The target is a streptococcal acetyltransferase of the GNAT family, and the surface covered by the binder, a nanobody, is a hydrophobic patch where helices meet strands, rimmed by loops and polar side chains.

Target sequence: MAEKEVLFEEAQSSDAAQLVDFLAQVTAETDLISQTGPALTEAEMTNFLLKQAENQRAICLLAKLDSQVIGTLNVVACQKDGNWFGDLFLVVGRAYWGYGIGQTLLEMVLDWAETMQTLDGLILTVQVRNKRALHIYQKFGFNIDSLQQAALVNRENNTLDVYTMSRLIK

Starting nanobody: EVQLVESGGGLVQPGGSLTLSCAASGFTFSIYSMAWYRQAPGKKRELVAGVDSNGNTYYMDSVKGRFTISRDNAKNSVYLQMNSLRAEDTAVYYCAAYNFMVLSRLYWGQGTLVTVSS

Predicted complex (target, then binder):
Amino acid sequence: MAEKEVLFEEAQSSDAAQLVDFLAQVTAETDLISQTGPALTEAEMTNFLLKQAENQRAICLLAKLDSQVIGTLNVVACQKDGNWFGDLFLVVGRAYWGYGIGQTLLEMVLDWAETMQTLDGLILTVQVRNKRALHIYQKFGFNIDSLQQAALVNRENNTLDVYTMSRLIK
Amino acid sequence: EVQLVESGGGLVQPGGSLTLSCAASGFTFSIYSMAWYRQAPGKKRELVAGVDSNGNTYYMDSVKGRFTISRDNAKNSVYLQMNSLRAEDTAVYYCAAYNFMVLSRLYWGQGTLVTVSS
């Protein structure tokens, strides 16, 4: 593992099957991320990746090791206060925490956003209990905008509070 | 702003029908999964029906055969046709949206009240 380099690249529709498997793995291994609704299919992921590729306000980044997806950062466009924002989701496989993969993905998406100038800002949610992620987002210039109590329900039917965080793109 | 606006709730007799509508704006509707949840007083909010971005549907057992969810991507809308309504269907119904690549966020509407009573 430590003998090989992590490859960072933009997702293509041919990555759909691996990405479906990766999301199934990460939602099974932690309750810091919860999946709502039915299991995701490869056809759904293929359609998503094709749509993302056509959208100048969207990007899906992958971290790969040995041709396997080990992390992803995704941005989908949304509107906030009459402006275009990117709604950001970042997840790294638990076995690969502590190697700076999430921070590298954040650096890449910020560089992309500043270069493209198609978004006025980025917005995300993070569970209040996820202190590690909160610290990382604050380090990268995200500020807490609001608290949403009982915003998610985990697989044990417990409610979870989230912060909404955002930052502007210059 | 991302908005989900429900309409179509009201008072109906047992055995009656209602159609709920949810109009969405502020995001790329065609890549989102859409769902209806409901919450009766003193109960947890529960998933009633869902439709993914490819049109595949899901229903809770107690509404199968009575409720039909559908979506219209051209109108950025999702619908819930509720037939053969029962008193136990009384609840506030919420439209919800999520993207499987933004799993930390669920968008919610404000809710529309459905009351089934004689």

Residues are numbered sequentially along each chain, not by an antibody scheme. At the start, the nanobody's third binding loop, CDR3, lays F100, M101, V102 and L103 across the patch, which is flanked by the target's acidic E44 and D87. All structures and binding effects here are computed predictions; none comes from a laboratory measurement.

## V102A + R105K

What happens when V102A + R105K shortens two CDR3 side chains? Predicted affinity holds about level, and the starting nanobody remains the working design. A102 only grazes the target's V76 and F89, where valine packs, and K105 gives up arginine's salt bridge to target D87. Neither original contact appears essential.

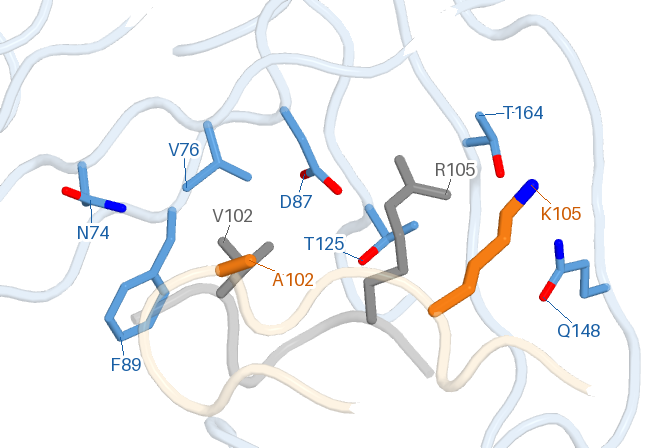
V102A + R105K near target V76, D87 and F89, with old side chains gray, new ones orange and target residues blue. Dashes in these pictures mark polar contacts in a single prediction; the text goes by what most predictions agree on, which may be fewer bonds.

## M101D + L103P

How does M101D + L103P fare? Predicted affinity falls sharply. In the working design, M101 nestles among target L19, L23, M45, F48 and N74, while L103 meets target I33 and F89. The mutant cannot be placed reliably; burying a charge and constraining the loop with proline are both plausible costs.

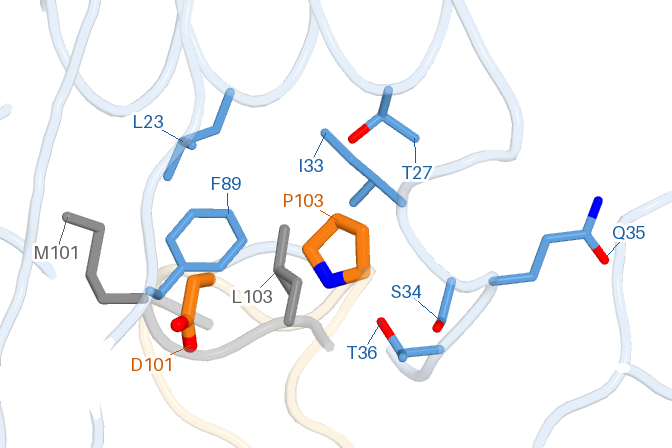
M101D + L103P beside target L23, I33 and F89.

## S33L + F100Y + M101G + R105Y

What follows from S33L + F100Y + M101G + R105Y? A large fall in predicted affinity, with no dependable bound structure. Glycine removes methionine's hydrophobic reach, Y100 adds a hydroxyl where phenylalanine meets target L40 and M45, and Y105 cannot form a salt bridge. L33 replaces a serine near target E44. Any of these could contribute.

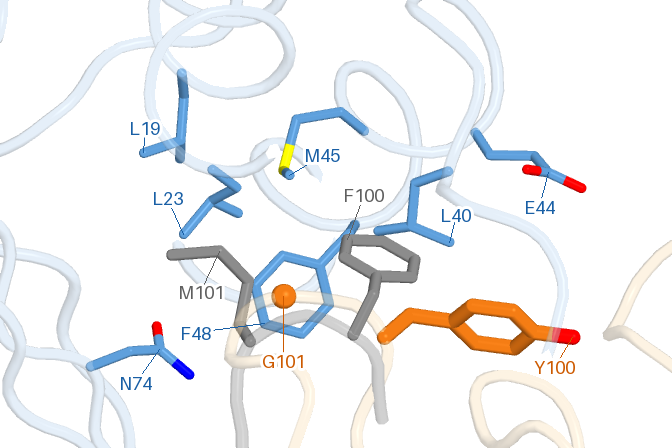
F100Y and M101G among target L23, L40, M45 and F48.

## N99E + L103I

Does N99E + L103I help or hurt? Predicted affinity falls steeply, and the binding arrangement becomes uncertain. The binder's N99 normally rests against target F48, perhaps a poor neighbour for a carboxylate. Isoleucine's earlier branch may also fit target I33 and F89 less well than leucine does.

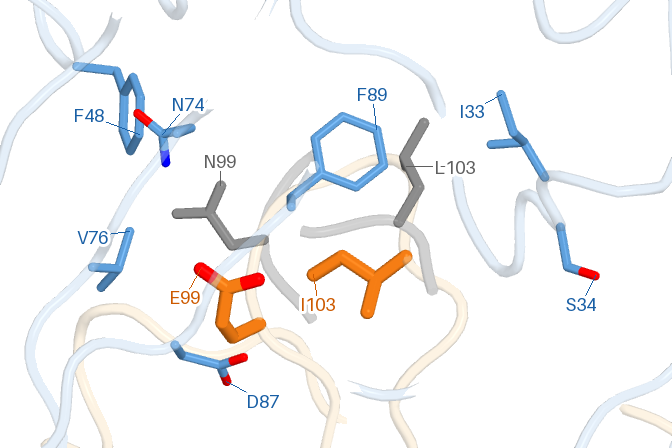
N99E + L103I with target I33, F48 and F89.

## G26W + M101V

What does G26W + M101V do? Predicted affinity falls a long way, leaving no trustworthy model of the complex. The binder's G26 makes a backbone hydrogen bond with target Q79 that tryptophan might disturb, and valine is probably too short to reach target L19 and L23 as methionine does.

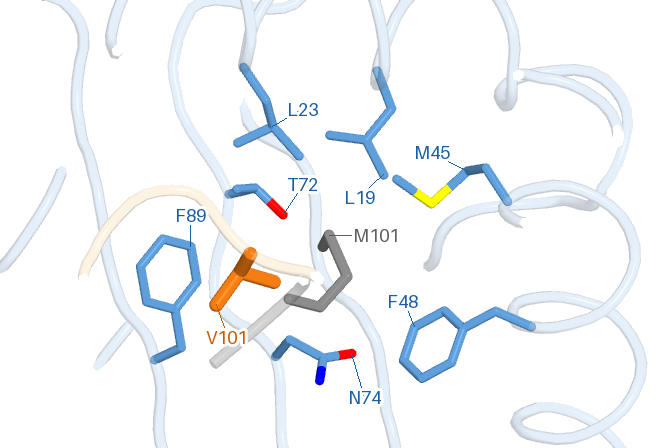
M101V facing target L19, L23, M45 and F48.

## Y98F + N99I + R105K + Y107E

Where does Y98F + N99I + R105K + Y107E lead? To a large fall in predicted affinity and no settled pose. The binder's original Y107 hydrogen-bonds to target D87, which glutamate could repel. Changes beside target T36 and F48, from F98 and I99, may matter too; R105K is less suspect, being tolerated in the first mutant.

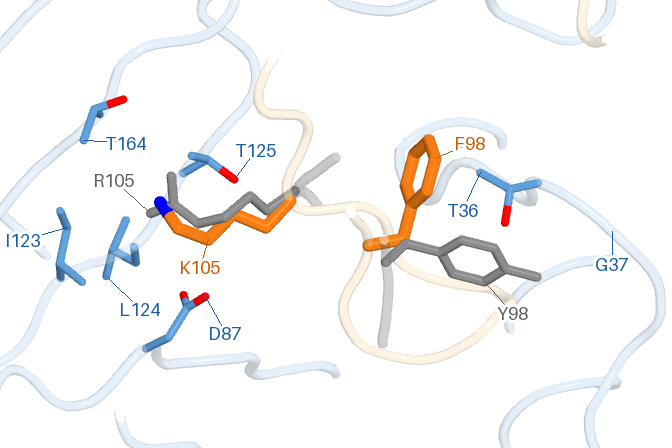
Y98F and R105K near target T36, G37 and D87.

## S53N + F100I + V102I + L106Q

How does the interface respond to S53N + F100I + V102I + L106Q? Predicted affinity rises, and this mutant becomes the working design. N53 hydrogen-bonds to target N47, which serine only brushes. I100 keeps phenylalanine's partners, target L40, E44, M45 and F48, while I102 extends valine's packing to target N74 and D87. Q106 merely skims target T36. The added bonds and packing probably help, though no substitution can be credited alone.

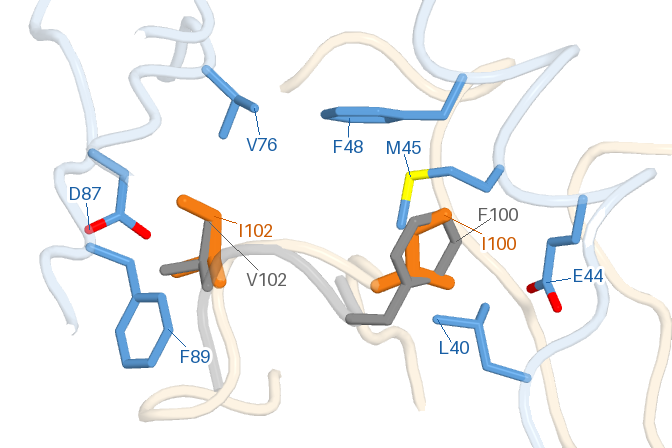
F100I and V102I against target L40, F48, V76 and F89.

## I102F + Y107F

What comes of placing two phenylalanines, I102F + Y107F? Predicted affinity falls markedly. F107 lacks the hydroxyl that bonds to target D87. F102 still packs, trading target N74 for L88, but the binder's S104 loses hydrogen bonds to target T125 and contact with F89, suggesting that the bulky ring displaces the loop.

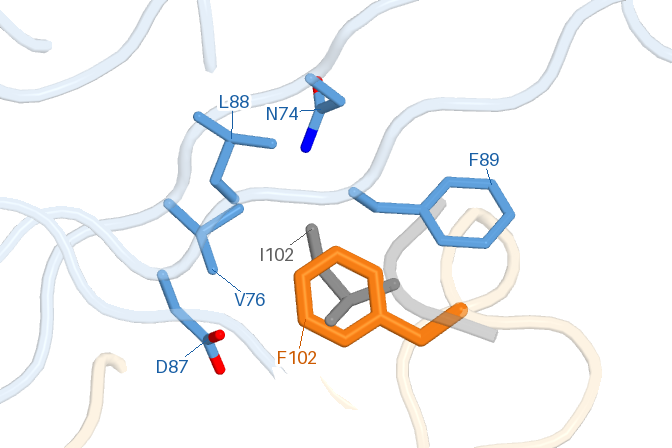
I102F beside target N74, V76, L88 and F89.

## N99W + Q106Y

Which way does N99W + Q106Y move the prediction? Affinity falls heavily, and no reliable pose emerges. Tryptophan may be too large for the spot where the binder's N99 meets target F48. Q106 has only a glancing contact with target T36, which says little about tyrosine's role.

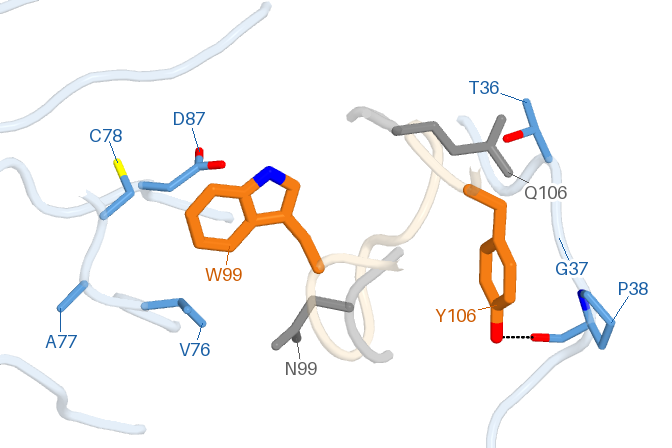
N99W + Q106Y near target T36, V76 and D87.

## N53S + M101F + I102F + L103S

How does N53S + M101F + I102F + L103S compare? Its predicted affinity falls far below the working design's. F101 reaches more of the target, including C60 and F89, but S53 forfeits the bonds to target N47, F102 packs only against target F89, and S103 loses leucine's hold on target I33 and F89. Gains at one position apparently cannot offset the losses around it.

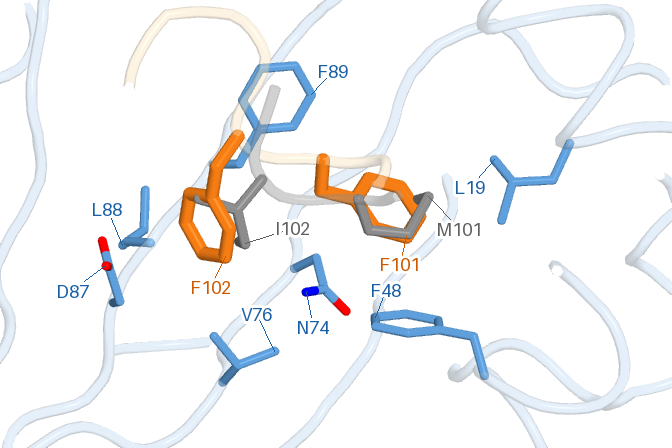
M101F and I102F among target L19, F48, N74 and F89.

## I100Y + M101F

What about neighbouring aromatic rings, I100Y + M101F? Predicted affinity falls sharply, and the nanobody's placement is unresolved. The binder's I100 and M101 both press against target M45 and F48, so two rigid rings may overcrowd that shared surface.

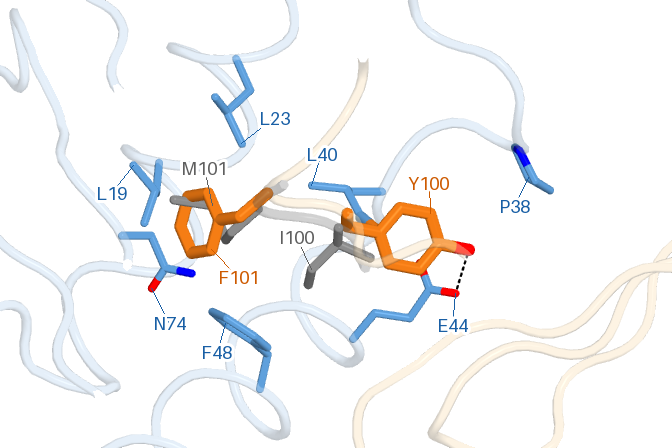
I100Y + M101F with target L23, L40, E44 and F48.

## F27Y + N54R

Outside CDR3, what is the effect of F27Y + N54R? A steep fall in predicted affinity, without a credible pose. In the working design, F27 only grazes target A77, and N54 lightly touches target A43, E44 and N47. These faint contacts do not explain the result.

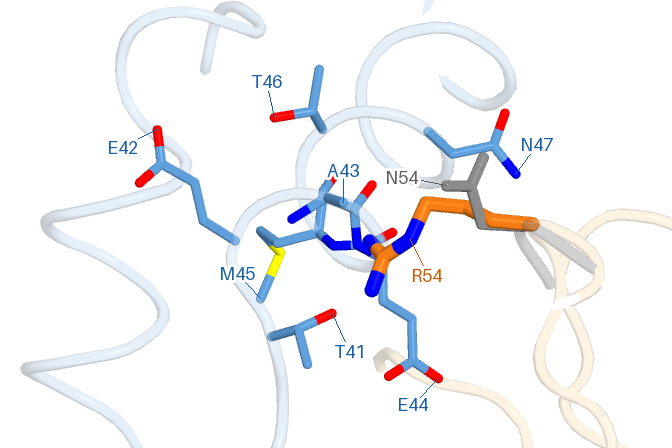
N54R, laid onto the working design's pose, near target A43, E44 and N47.

## S33R + R105F

What if S33R + R105F adds one arginine and removes another? Predicted affinity rises greatly, and both substitutions join the working design. Where serine offers a hydrogen bond to target E44, R33 forms a salt bridge and also bonds to the backbone of target P38 and A39. F105 abandons the salt bridge to target D87 and finds no steady partner. The contacts point to R33 as the likely source of the gain, although it is not tested alone.

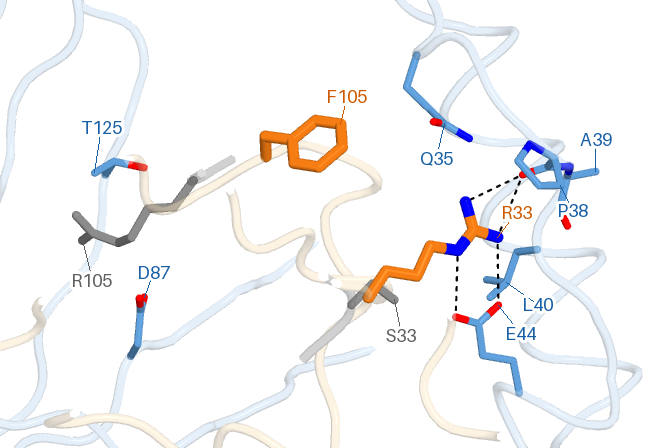
S33R + R105F with target P38, A39, E44 and D87.

## R33K + Y58F + I100T + I102V

How much does R33K + Y58F + I100T + I102V change? Predicted affinity falls substantially. K33 keeps the bond to target P38 but loses those to A39 and E44, so positive charge alone seems insufficient. The smaller, polar T100 no longer packs against target M45 and F48. The binder's F58 and V102 retain their predecessors' contacts.

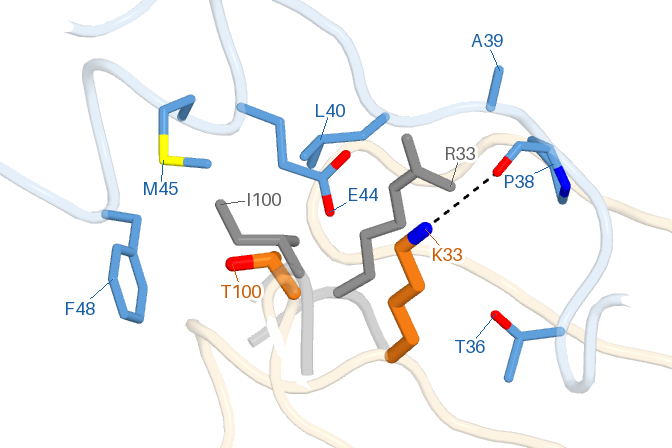
R33K and I100T near target P38, E44, M45 and F48.

## Y32W + N54L + I100W + Y107W

What does the added bulk of Y32W + N54L + I100W + Y107W bring? Predicted affinity falls by a wide margin. L54 loses asparagine's hydrogen bonds to target A43 and N47. W100 reaches target L23 while the binder's M101 loses target L19 and L23, as though crowded out. W107 gains packing against target C78, and W32 still only brushes target V76.

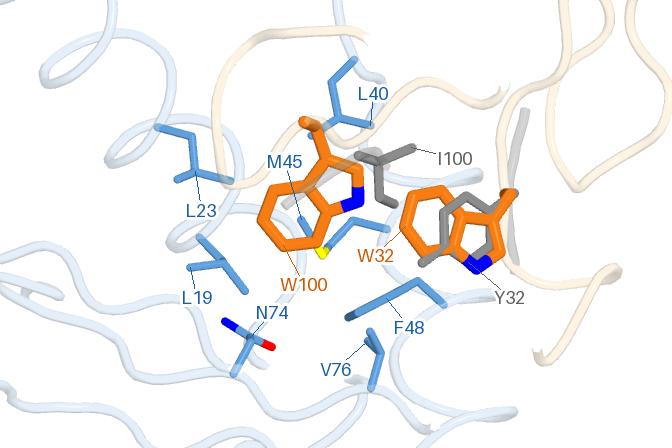
Y32W and I100W beside target L23, M45, F48 and V76.

## N53L + M101D

How does N53L + M101D turn out? Predicted affinity falls. L53 keeps backbone hydrogen bonding but loses the side-chain bond to target N47. D101 leaves methionine's hydrophobic partners and packs only against target F89, consistent with a charge being unwelcome in that pocket.

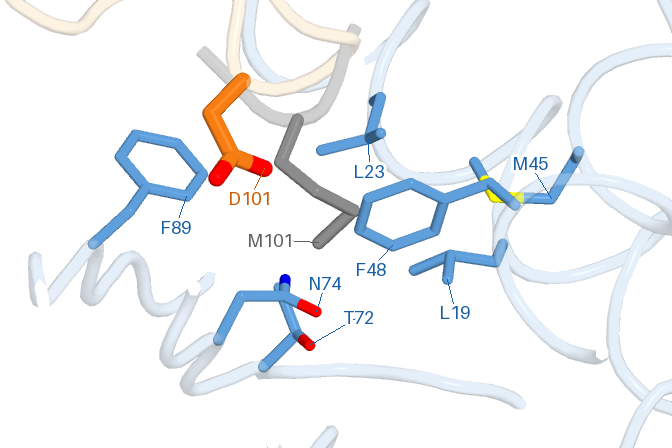
M101D with target L19, L23, F48 and F89.

## What the target wants

The best design overall carries S33R + S53N + F100I + V102I + R105F + L106Q, and its predicted affinity is far above the starting nanobody's.

Final sequence: EVQLVESGGGLVQPGGSLTLSCAASGFTFSIYRMAWYRQAPGKKRELVAGVDNNGNTYYMDSVKGRFTISRDNAKNSVYLQMNSLRAEDTAVYYCAAYNIMILSFQYWGQGTLVTVSS

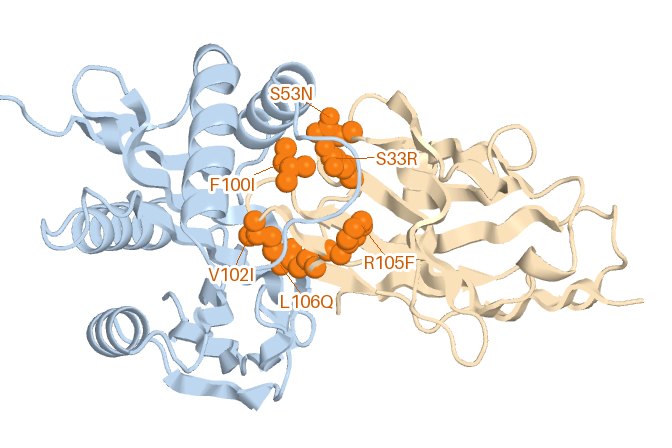
The final complex, with the target pale blue, the binder pale orange and side chains that differ from the start as orange spheres.

The predictions favor a hydrophobic CDR3 of moderate bulk, although every mutant combines substitutions, so each preference is an inference. Binder position 101 suits a flexible methionine reaching target L19, L23, M45 and F48. Position 100 accepts isoleucine or phenylalanine, 102 an aliphatic side chain such as isoleucine, and 103 does best as leucine.

At the rim, they favor well-placed polar groups: the binder's R33 spanning target E44 and the P38–A39 backbone, and its N53 and N54 bonding around target A43 and N47. The salt bridge from binder position 105 appears dispensable.

They disfavor mutants that replace the binder's N99, M101 or Y107, put tyrosine, tryptophan or threonine at 100, place phenylalanine at 102, or strip away the rim's hydrogen bonds. A larger side chain may touch more of this target while costing its neighbours their contacts.